Edits to a nanobody against ROOT INITIATION DEFECTIVE 3

The starting design is a nanobody that sits across a strand and a helical stretch of the plant protein ROOT INITIATION DEFECTIVE 3. All structures and binding effects here are computed, not measured, and may be mistaken.

Target: MEVVIASSPIDAGISCWDLHSGAEQLRYRSCASTPHGLTCVGQRFLASSQLRDSSSSSGSVLYWSWNKPQVEIKSFPAEPIKPLASNREGTYIIGGGLSGYIYFWEVASGMLLKKWHGHYRAVTCLVLSDDESLLISGAEDGSVRVWSLFMIFDDIRREEAKHLFEHSFNEHSLCVTNIVGGYGGCNAIIVSASEDRTCKVWSLSKGKLLRNIIFPSIIDAIALDPGEHVFYAGSRDGKIYIAALSAESYI

Starting nanobody: QVQLQESGGGLVQPGGSLRLSCAASGSDFSNAIAGWYRQTPGNQRELVATILVAGPQLYADSLKGRFTISRENAENTVYLQMNSLKPEDTAIYYCKYSLSGGQDDLEDYWGQGTQVTVSS

Modelled complex:
């Protein structure tokens, strides 16, 4: 069964609809997901970050079982969390904080396994590479950073490295609004969108910008075509733009 | 008090295999991150492999496919299976455990090291 999950601004809830029929299947009440703060946690949970929670000044992360409308687990991070990402198996969840810190939790125990300074401003986007070896993060200052999870867990390297990231892409001038990644792990491309009205295509293997695309308005959403020839950009002007990933070798 | 006992090192021919073990005692390590580091003379320790609490494994790219980390929680033991060994794998191998110390802090414990030598 294919479903769409979205936060409702009217009811302050998260709804799940059947993709083909459009029928609402379930509603998770008393919450509103932050941008990119909604993720599946394996086959068991839906997780959503809340910047504010009546039970804590630091916000919360709420977990629901797929077949139950009531919150099953509520956790209280050290600070409000915006984006969430989880691995396919759902054994860990990664969150980005308002302070720019990135948090790596083990789902079953709730333990914090790693915490590191990802960005100077609030983290706005988190995505794992398709092989889950890399984490890509975006922030309010326009920075996009690529992290090797292996290197994050190398405690000796962390103490001596000048920087912990594999790449830092600093071409966006305003908040990063969305990031999507292609196939190929460390050889993938990624596409980032920003309030600077651009989308940028990056090579993970080369650590450099491949293409910069300027739009008439801010892009908030990106979808990558499975064939990776084009991407779709959802704009605040109400239009969906289609852009090529490669300009090929010509002027 | 916490103690880590490494074993399984030694001399092996190129192409051979070894299995390192690190048994932990003195605390409950079922919720620990465990890993193996190695050190050659004149260099700092480098991470070889780590295994997270719920089982996800991370490896150095150059060792992927040759080394496998695993754990046995009933015995508080982490293993490193090393196959297709090369002379450049010669090093002192250290196990490491990281436990939650509360308040989002991890406490690290290191083994004494076990020598692995790969030579004909």
């Amino acid at each position: 069964m294919e479903v769409v999950i979205a936060s409702s601004p009217i009811d302050a809830g998260i709804s799940c609809w059947d993709l083909h029929s459009g029928a609402e299947q379930l509603r998770y009440r008393s919450c509103a997901s932050t941008p990119h703060g909604l993720t599946c946690v394996g086959q068991r949970f839906l997780a959503s970050s809340q910047l504010r929670d009546s039970s804590s000044s630091s916000g919360s992360v709420l977990y629901w079982s797929w077949n139950k409308p009531q919150v099953e687990i509520k956790s209280f991070p050290a600070e409000p969390i915006k984006p969430l990402a989880s691995n396919r198996e759902g054994t860990y969840i990664i969150g980005g904080g308002l302070s720019g810190y990135i948090y790596f939790w083990e789902v079953a125990s709730g333990m914090l396994l790693k915490k590191w300074h990802g960005h100077y401003r609030a983290v706005t986007c988190l995505v794992l590479s398709d092989d889950e070896s890399l984490l890509i993060s975006g922030a309010e200052d326009g920075s996009v950073r690529v992290w090797s999870l292996f290197m994050i867990f190398d405690d000796i390297r962390r103490e001596e490295a000048k920087h912990l990231f594999e790449h830092s892409f600093n071409e966006h001038s305003l908040c990063v609004t969305n990031i999507v990644g292609g196939y190929g792990g460390c050889n993938a491309i990624i596409v980032s969108a920003s309030e600077d009205r651009t989308c940028k295509v990056w090579s993970l293997s080369k650590g450099k910008l491949l293409r910069n695309i300027i739009f008439p308005s801010i892009i908030d959403a990106i979808a990558l075509d499975p064939g990776e020839h084009v991407f779709y950009a959802g704009s605040r002007d109400g239009k969906i733009y289609i852009a090529a990933l490669s300009a090929e070798s010509y002027i | 008090q916490v103690q880590l006992q490494e074993s399984g090192g030694g001399l092996v021919q190129p192409g051979g295999s070894l299995r390192l073990s690190c048994a932990a005692s003195g605390s409950d390590f079922s919720n620990a991150i465990a890993g193996w580091y190695r050190q050659t003379p004149g260099n700092q320790r480098e991470l070889v492999a780590t295994i997270l609490v719920a089982g996800p494994q991370l490896y150095a790219d150059s060792l992927k496919g040759r080394f496998t980390i695993s754990r046995e929680n009933a015995e508080n033991t982490v293993y490193l299976q090393m196959n297709s060994l090369k002379p450049e794998d010669t090093a002192i191998y250290y196990c490491k455990y990281s436990l939650s110390g509360g308040q989002d802090d991890l406490e690290d414990y290191w083994g004494q090291g076990t020598q692995v030598t790969v030579s004909s």

Numbering runs sequentially along each chain, without an antibody scheme. The binder's CDR2 loop covers target Tyr92, Phe104, Glu106, Leu149, Phe150 and Phe153, while CDR1 and CDR3 reach the strand around target Met111. Framework residues meet the target from Asp154 to Glu160, and binder Lys96 forms a salt bridge with target Asp155. Edits always name binder residues, and each mutant is compared with its parent, the best design so far.

1. What does p.Pro56Gly + p.Ser100Leu do, given that Pro56 rests on target Tyr92 and Ser100 on target Met111? Predicted binding is weaker. Leu100 adds target Leu113, but Gly56 leaves Tyr92, and binder Ala54 loses target Thr91. Removing the proline ring may cost more than the leucine supplies, though neither edit is tested alone.

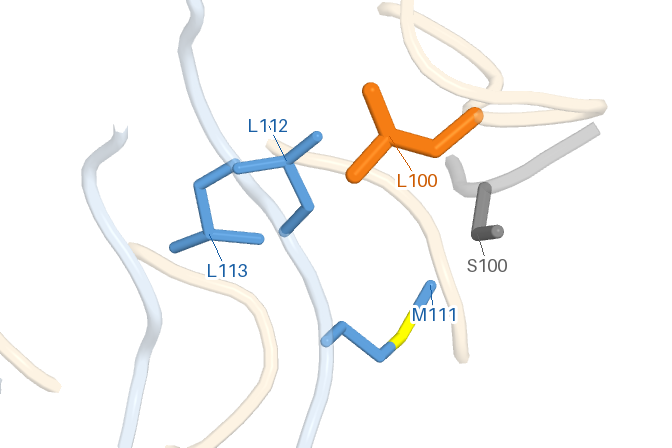
Close-up of p.Ser100Leu with target Met111, Leu112 and Leu113, showing the old side chain in gray, the new one in orange and target residues in blue. These views use one predicted model apiece and draw its polar contacts as dashes; only those that persist from model to model count as bonds in the text.

2. How does p.Leu52Val + p.Lys96Pro + p.Ser100Glu + p.Leu106Ile fare? Leu52 lies against target Phe104 and Phe153, Lys96 pairs with Asp155, Ser100 meets Met111, and Leu106 grazes Leu112 and Leu113. The predicted loss is large, and the binder can no longer be placed reliably. Shortening Leu52 and replacing a salt-bridging lysine with proline are both plausible causes.

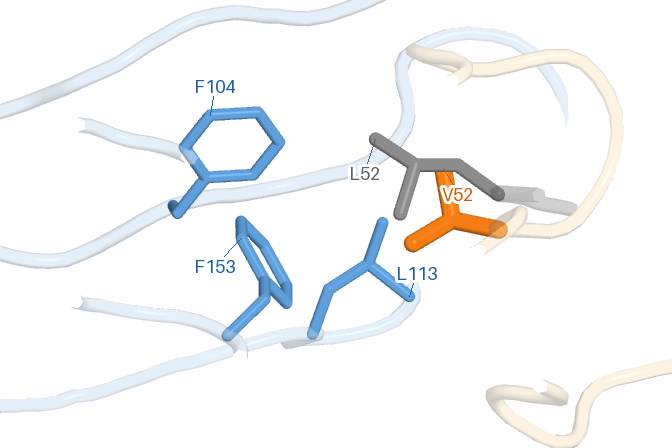
Close-up of p.Leu52Val with target Phe104, Leu113 and Phe153.

3. What follows from p.Asn31His + p.Leu106Met, where Asn31 touches target Met111 and Leu106 skims Leu112 and Leu113? Predicted binding is essentially unchanged, and the parent stays. His31 only brushes Met111, and Met106 sits as loosely as the leucine, so neither seems to add useful packing.

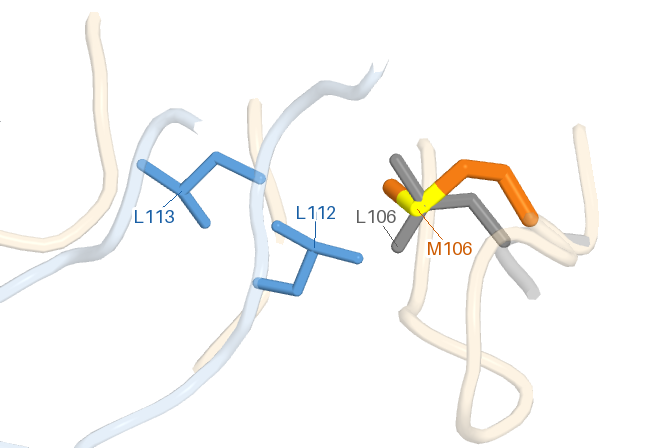
Close-up of p.Leu106Met with target Leu112 and Leu113.

4. Leu58 sits against target Leu149, Phe150 and Phe153; what is the effect of p.Leu58Phe? The predicted effect is positive, and this mutant becomes the parent. Phe58 keeps the same neighbors, and binder Thr50 now reaches Phe153. The larger aromatic ring probably fills this hydrophobic patch more completely.

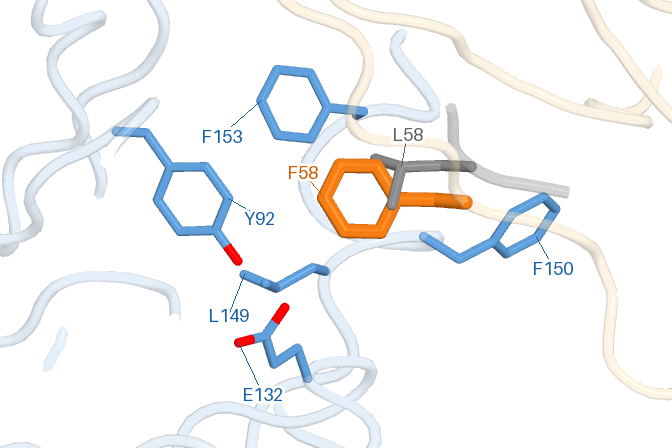
Close-up of p.Leu58Phe with target Tyr92, Glu132, Leu149, Phe150 and Phe153.

5. What does p.Asn31Arg make of the contact with target Met111? Predicted binding is about the same, so the edit is left behind. Arg31 only grazes target Ser109 and Met111, and a salt bridge from binder Asp104 to target Lys115 disappears. With histidine also tolerated, position 31 appears to contribute little.

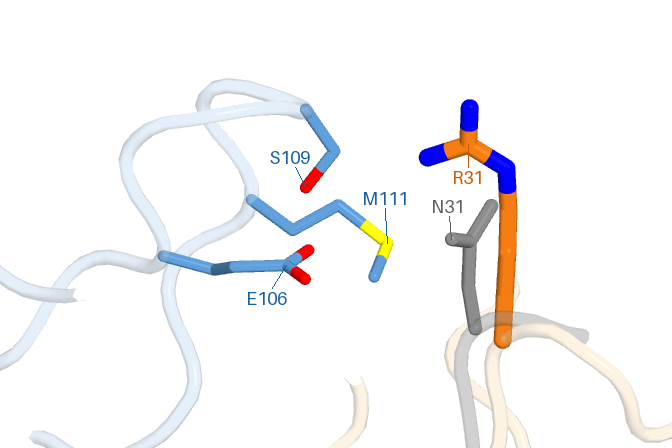
Close-up of p.Asn31Arg with target Glu106, Ser109 and Met111.

6. How does p.Phe58Gln affect the design, with the ring currently against target Leu149, Phe150 and Phe153? Predicted binding is much weaker, and no dependable pose emerges. A polar amide is likely a poor partner for these oily side chains, which fits the order of phenylalanine, then leucine, then glutamine.

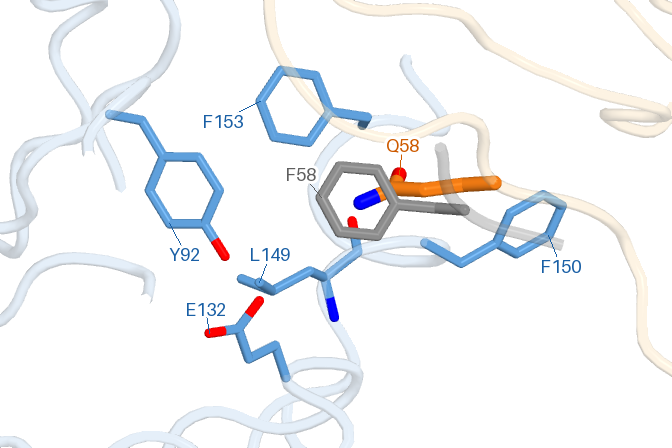
Close-up of p.Phe58Gln with target Tyr92, Glu132, Leu149, Phe150 and Phe153.

7. Val53 leans on target Glu106, while Gln103 has no lasting partner. What comes of p.Val53Ile + p.Gln103Asp? There is a predicted gain, and both edits carry forward. Ile53 extends to target Met111, whereas Asp103 still makes no steady contact. The added hydrophobic reach is a possible explanation, but the two edits are not separated.

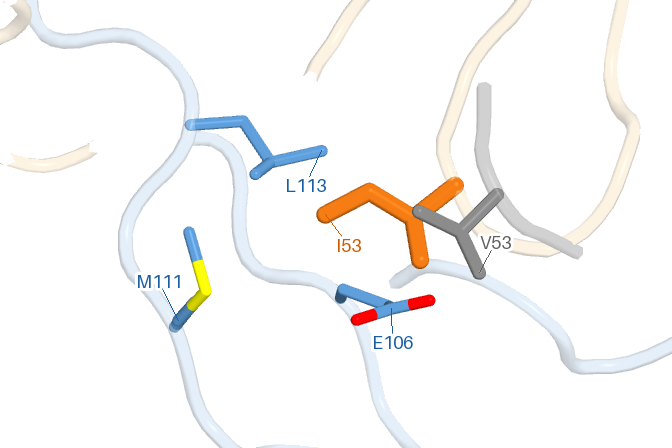
Close-up of p.Val53Ile with target Glu106, Met111 and Leu113.

8. What happens with p.Ile33Trp + p.Pro56Leu, when Ile33 contacts target Leu113 and Pro56 contacts Thr91 and Tyr92? The predicted effect is strongly negative. Trp33 keeps Leu113 and Leu56 keeps Tyr92, but both Leu56 and binder Ala54 lose Thr91, and binder Asp104 leaves target Leu112. Despite a new backbone hydrogen bond from binder Ile53 to target Glu106, the bulkier residues may unsettle the loops.

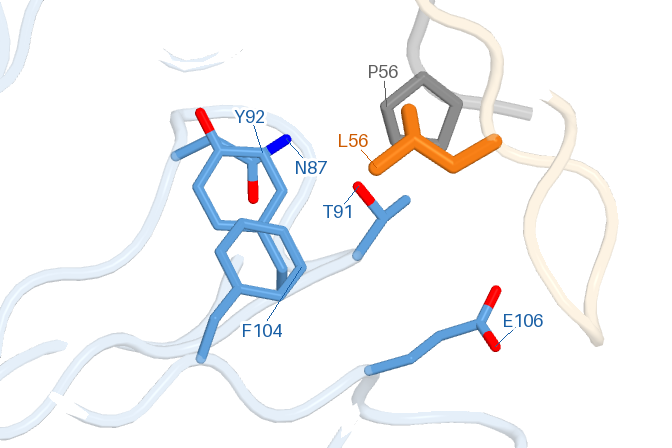
Close-up of p.Pro56Leu with target Asn87, Thr91, Tyr92, Phe104 and Glu106.

9. Gly101 has no steady target contact, and Leu106 just reaches target Leu113. Where does p.Gly101Leu + p.Leu106Phe lead? Predicted binding is improved, giving a new parent. Phe106 settles onto Leu113, while Leu101 finds no partner. Binder Ile53 trades its packing against target Glu106 for a backbone hydrogen bond to it, and gains Ser109 and Leu113. The ring may close a gap that leucine and methionine leave open, outweighing lost contacts at binder Thr50 and Ala54.

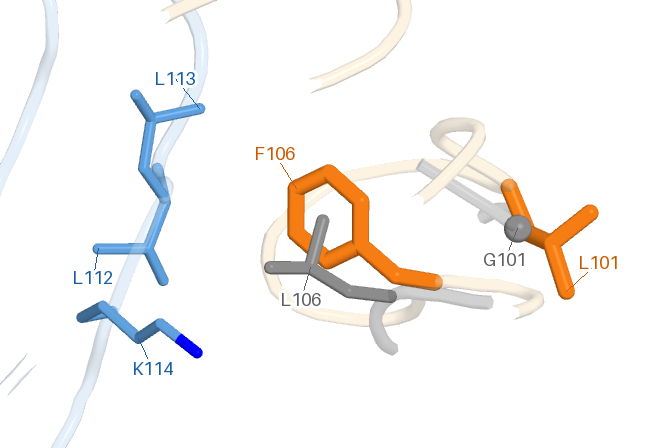
Close-up of p.Leu106Phe and p.Gly101Leu with target Leu112, Leu113 and Lys114.

10. What is the result of p.Tyr59His + p.Phe106Leu, with Tyr59 at the edge of target Phe150 and Phe106 on Leu113? Predicted binding is reduced. His59 remains peripheral, Leu106 only skims target Met111 and Leu113, and binder Ile53 loses its recently gained contacts. Since Leu101 is still present, this points toward the ring at 106 as useful, although His59 could contribute to the loss.

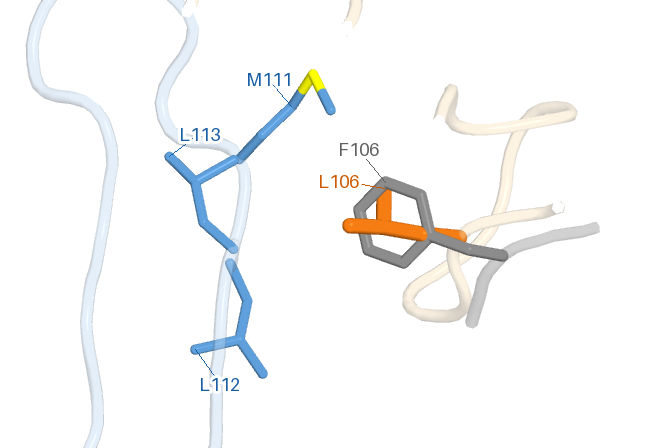
Close-up of p.Phe106Leu with target Met111, Leu112 and Leu113.

11. Ile53 hydrogen-bonds to target Glu106 and touches Ser109, Met111 and Leu113, while Tyr59 grazes Phe150. What does p.Ile53Val + p.Tyr59Ala change? The predicted effect is roughly neutral, and the parent is retained. Val53 gives up only Leu113, and Ala59 stays marginal. Either branched hydrophobic residue seems adequate at 53 in this setting, and the tyrosine looks dispensable.

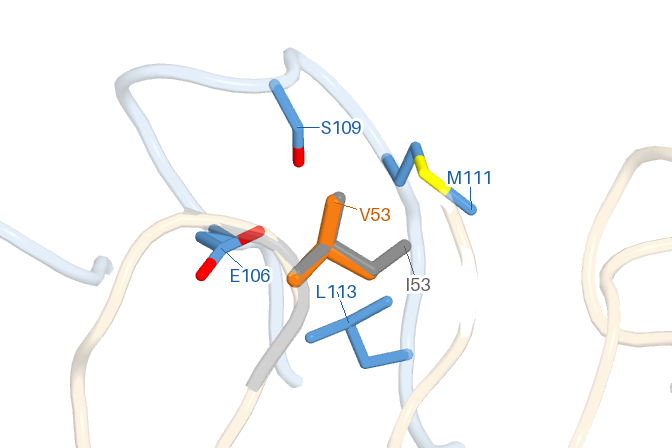
Close-up of p.Ile53Val with target Glu106, Ser109, Met111 and Leu113.

12. How does p.Leu52Ile + p.Asp103Tyr compare, given Leu52 among target Phe104, Leu113 and Phe153, and Asp103 lightly touching Leu112? Predicted binding is far weaker. Both new residues keep the old neighbors, so their own contacts do not explain it. Binder Ile53, however, loses its hydrogen bond to target Glu106 and its hold on Ser109 and Leu113. Branching nearer the backbone at 52 may shift the loop, though Tyr103 cannot be excluded.

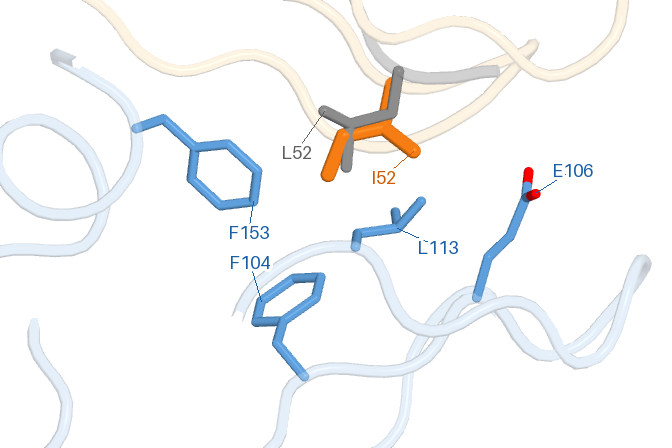
Close-up of p.Leu52Ile with target Phe104, Glu106, Leu113 and Phe153.

13. What about p.Leu52Lys + p.Gly55Arg + p.Tyr59Met + p.Asp103Trp? Leu52 occupies the same hydrophobic cluster, and the other three brush target Glu106, Phe150 and Leu112, respectively. A large predicted loss follows, with no trustworthy placement. Burying a lysine charge is probably costly, and arginine may crowd the turn, but the four edits cannot be disentangled.

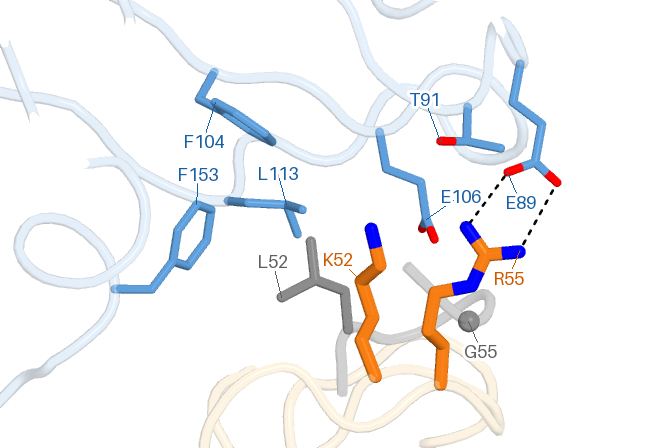
Close-up of p.Leu52Lys and p.Gly55Arg with target Glu89, Thr91, Phe104, Glu106, Leu113 and Phe153.

14. What does p.Ala34Leu + p.Pro56Val + p.Ser100Arg + p.Asp104Ala produce? Ala34 has no regular target partner, Pro56 touches target Glu106, Ser100 touches Met111, and Asp104 meets Leu112 and Lys115. Predicted binding is stronger, and all four edits enter the parent. Val56 contacts target Thr91, Tyr92 and Glu106, and the binder backbone from 53 through 56 now hydrogen-bonds to Glu106. Ala104 pairs backbone to backbone with target Leu112 and touches Lys114. Arg100 stays on Met111, and Leu34 remains out of contact. The added hydrogen bonds may explain the gain, with valine freeing a backbone NH that proline lacks while perhaps fitting better than glycine or leucine. No edit can be credited alone.

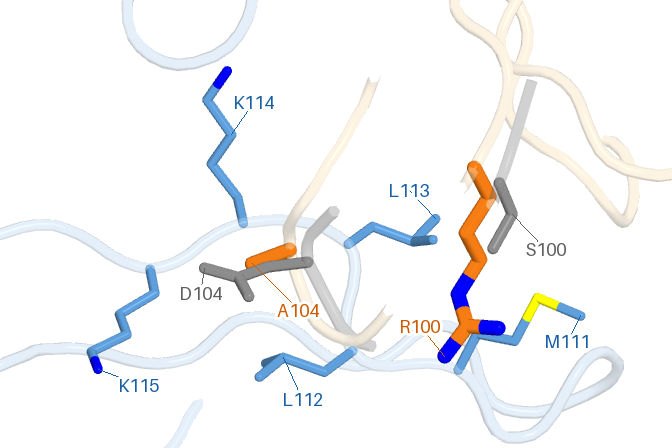
Close-up of p.Asp104Ala and p.Ser100Arg with target Met111, Leu112, Leu113, Lys114 and Lys115.

15. Ile33 rests on target Leu113, Ala54 on Glu106, Ala108 and Ser109, and Arg100 on Met111, while Gly102 skims Leu112. How does p.Ile33Trp + p.Ala54Lys + p.Arg100Met + p.Gly102Phe turn out? The predicted effect is negative. Trp33 exchanges Leu113 for target Lys114 and Phe153, Lys54 and Met100 preserve the old contacts, and Phe102 has no steady partner. Tryptophan may be too large at 33, as in mutant 8, but the cause remains uncertain.

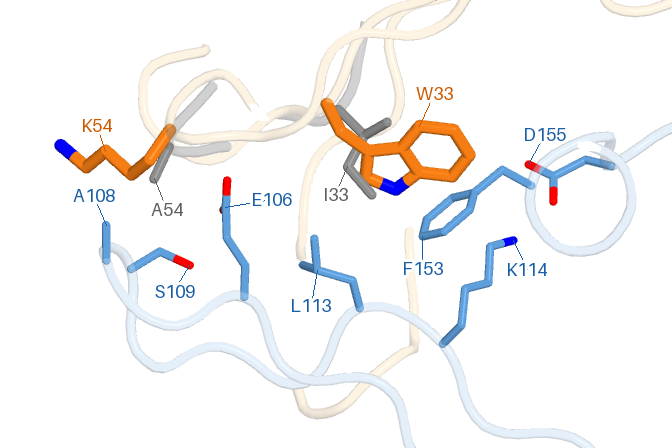
Close-up of p.Ala54Lys and p.Ile33Trp with target Glu106, Ala108, Ser109, Leu113, Lys114, Phe153 and Asp155.

16. What is the effect of p.Ile53Arg + p.Ala54Lys? Both old residues bond to target Glu106 through their backbones and touch Ser109, with Ile53 also on Met111 and Leu113, and Ala54 on Ala108. Predicted binding is sharply reduced. Arg53 makes a salt bridge with Glu106 and Lys54 lies against target Thr91 and Ala108, but the backbone hydrogen bonds from 53 through 56 vanish, along with the hydrophobic packing at 53. The charge pair apparently cannot replace that arrangement.

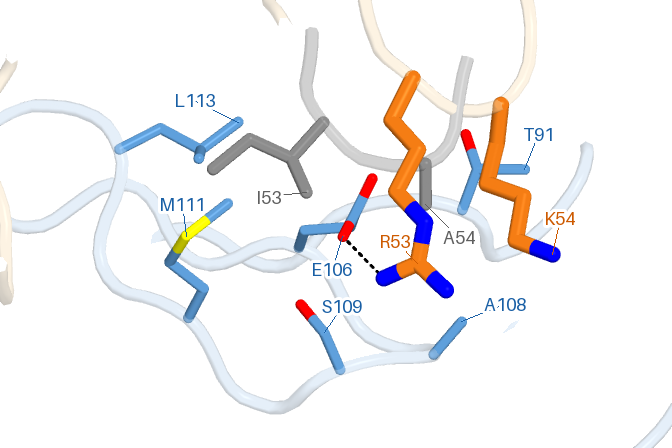
Close-up of p.Ile53Arg and p.Ala54Lys with target Thr91, Glu106, Ala108, Ser109, Met111 and Leu113.

The best design is mutant 14, which also carries the edits from mutants 4, 7 and 9. Its predicted binding is much stronger than that of the start, and its interface is modelled with confidence.

Final nanobody: QVQLQESGGGLVQPGGSLRLSCAASGSDFSNAILGWYRQTPGNQRELVATILIAGVQFYADSLKGRFTISRENAENTVYLQMNSLKPEDTAIYYCKYSLRLGDADFEDYWGQGTQVTVSS

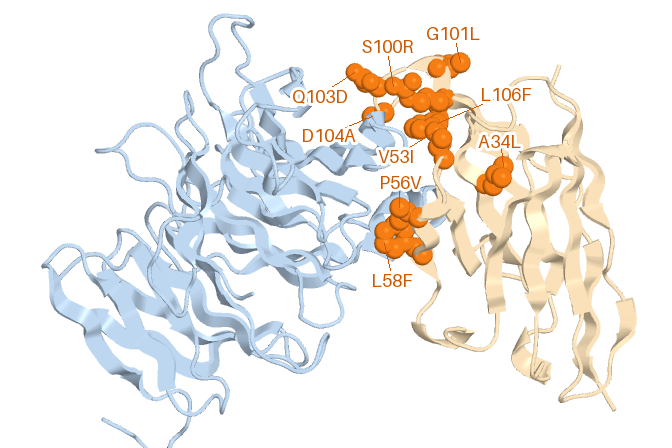
The whole final complex, with the target in pale blue, the binder in pale orange and side chains that differ from the start as orange spheres.

The predictions favor a binder that covers the target's hydrophobic surface closely: phenylalanine at 58 against target Leu149, Phe150 and Phe153, leucine at 52 among Phe104, Leu113 and Phe153, and probably phenylalanine at 106 on Leu113. Target Glu106 appears best met by the CDR2 backbone, with isoleucine or valine at 53 and compact residues at 54 to 56. Alanine at 104 accompanies backbone pairing with target Leu112. The final design also retains binder Lys96 against target Asp155, Leu47 against Phe150 and Asp154, and Tyr37, Gln44 and Trp110 around Ile156, although none is tested alone. Binder positions 31 and 59 seem permissive. The predictions disfavor polar glutamine at 58 and, less certainly because these edits came in groups, replacing Leu52, tryptophan at 33, glycine or leucine at 56, and long positive side chains from 52 to 55.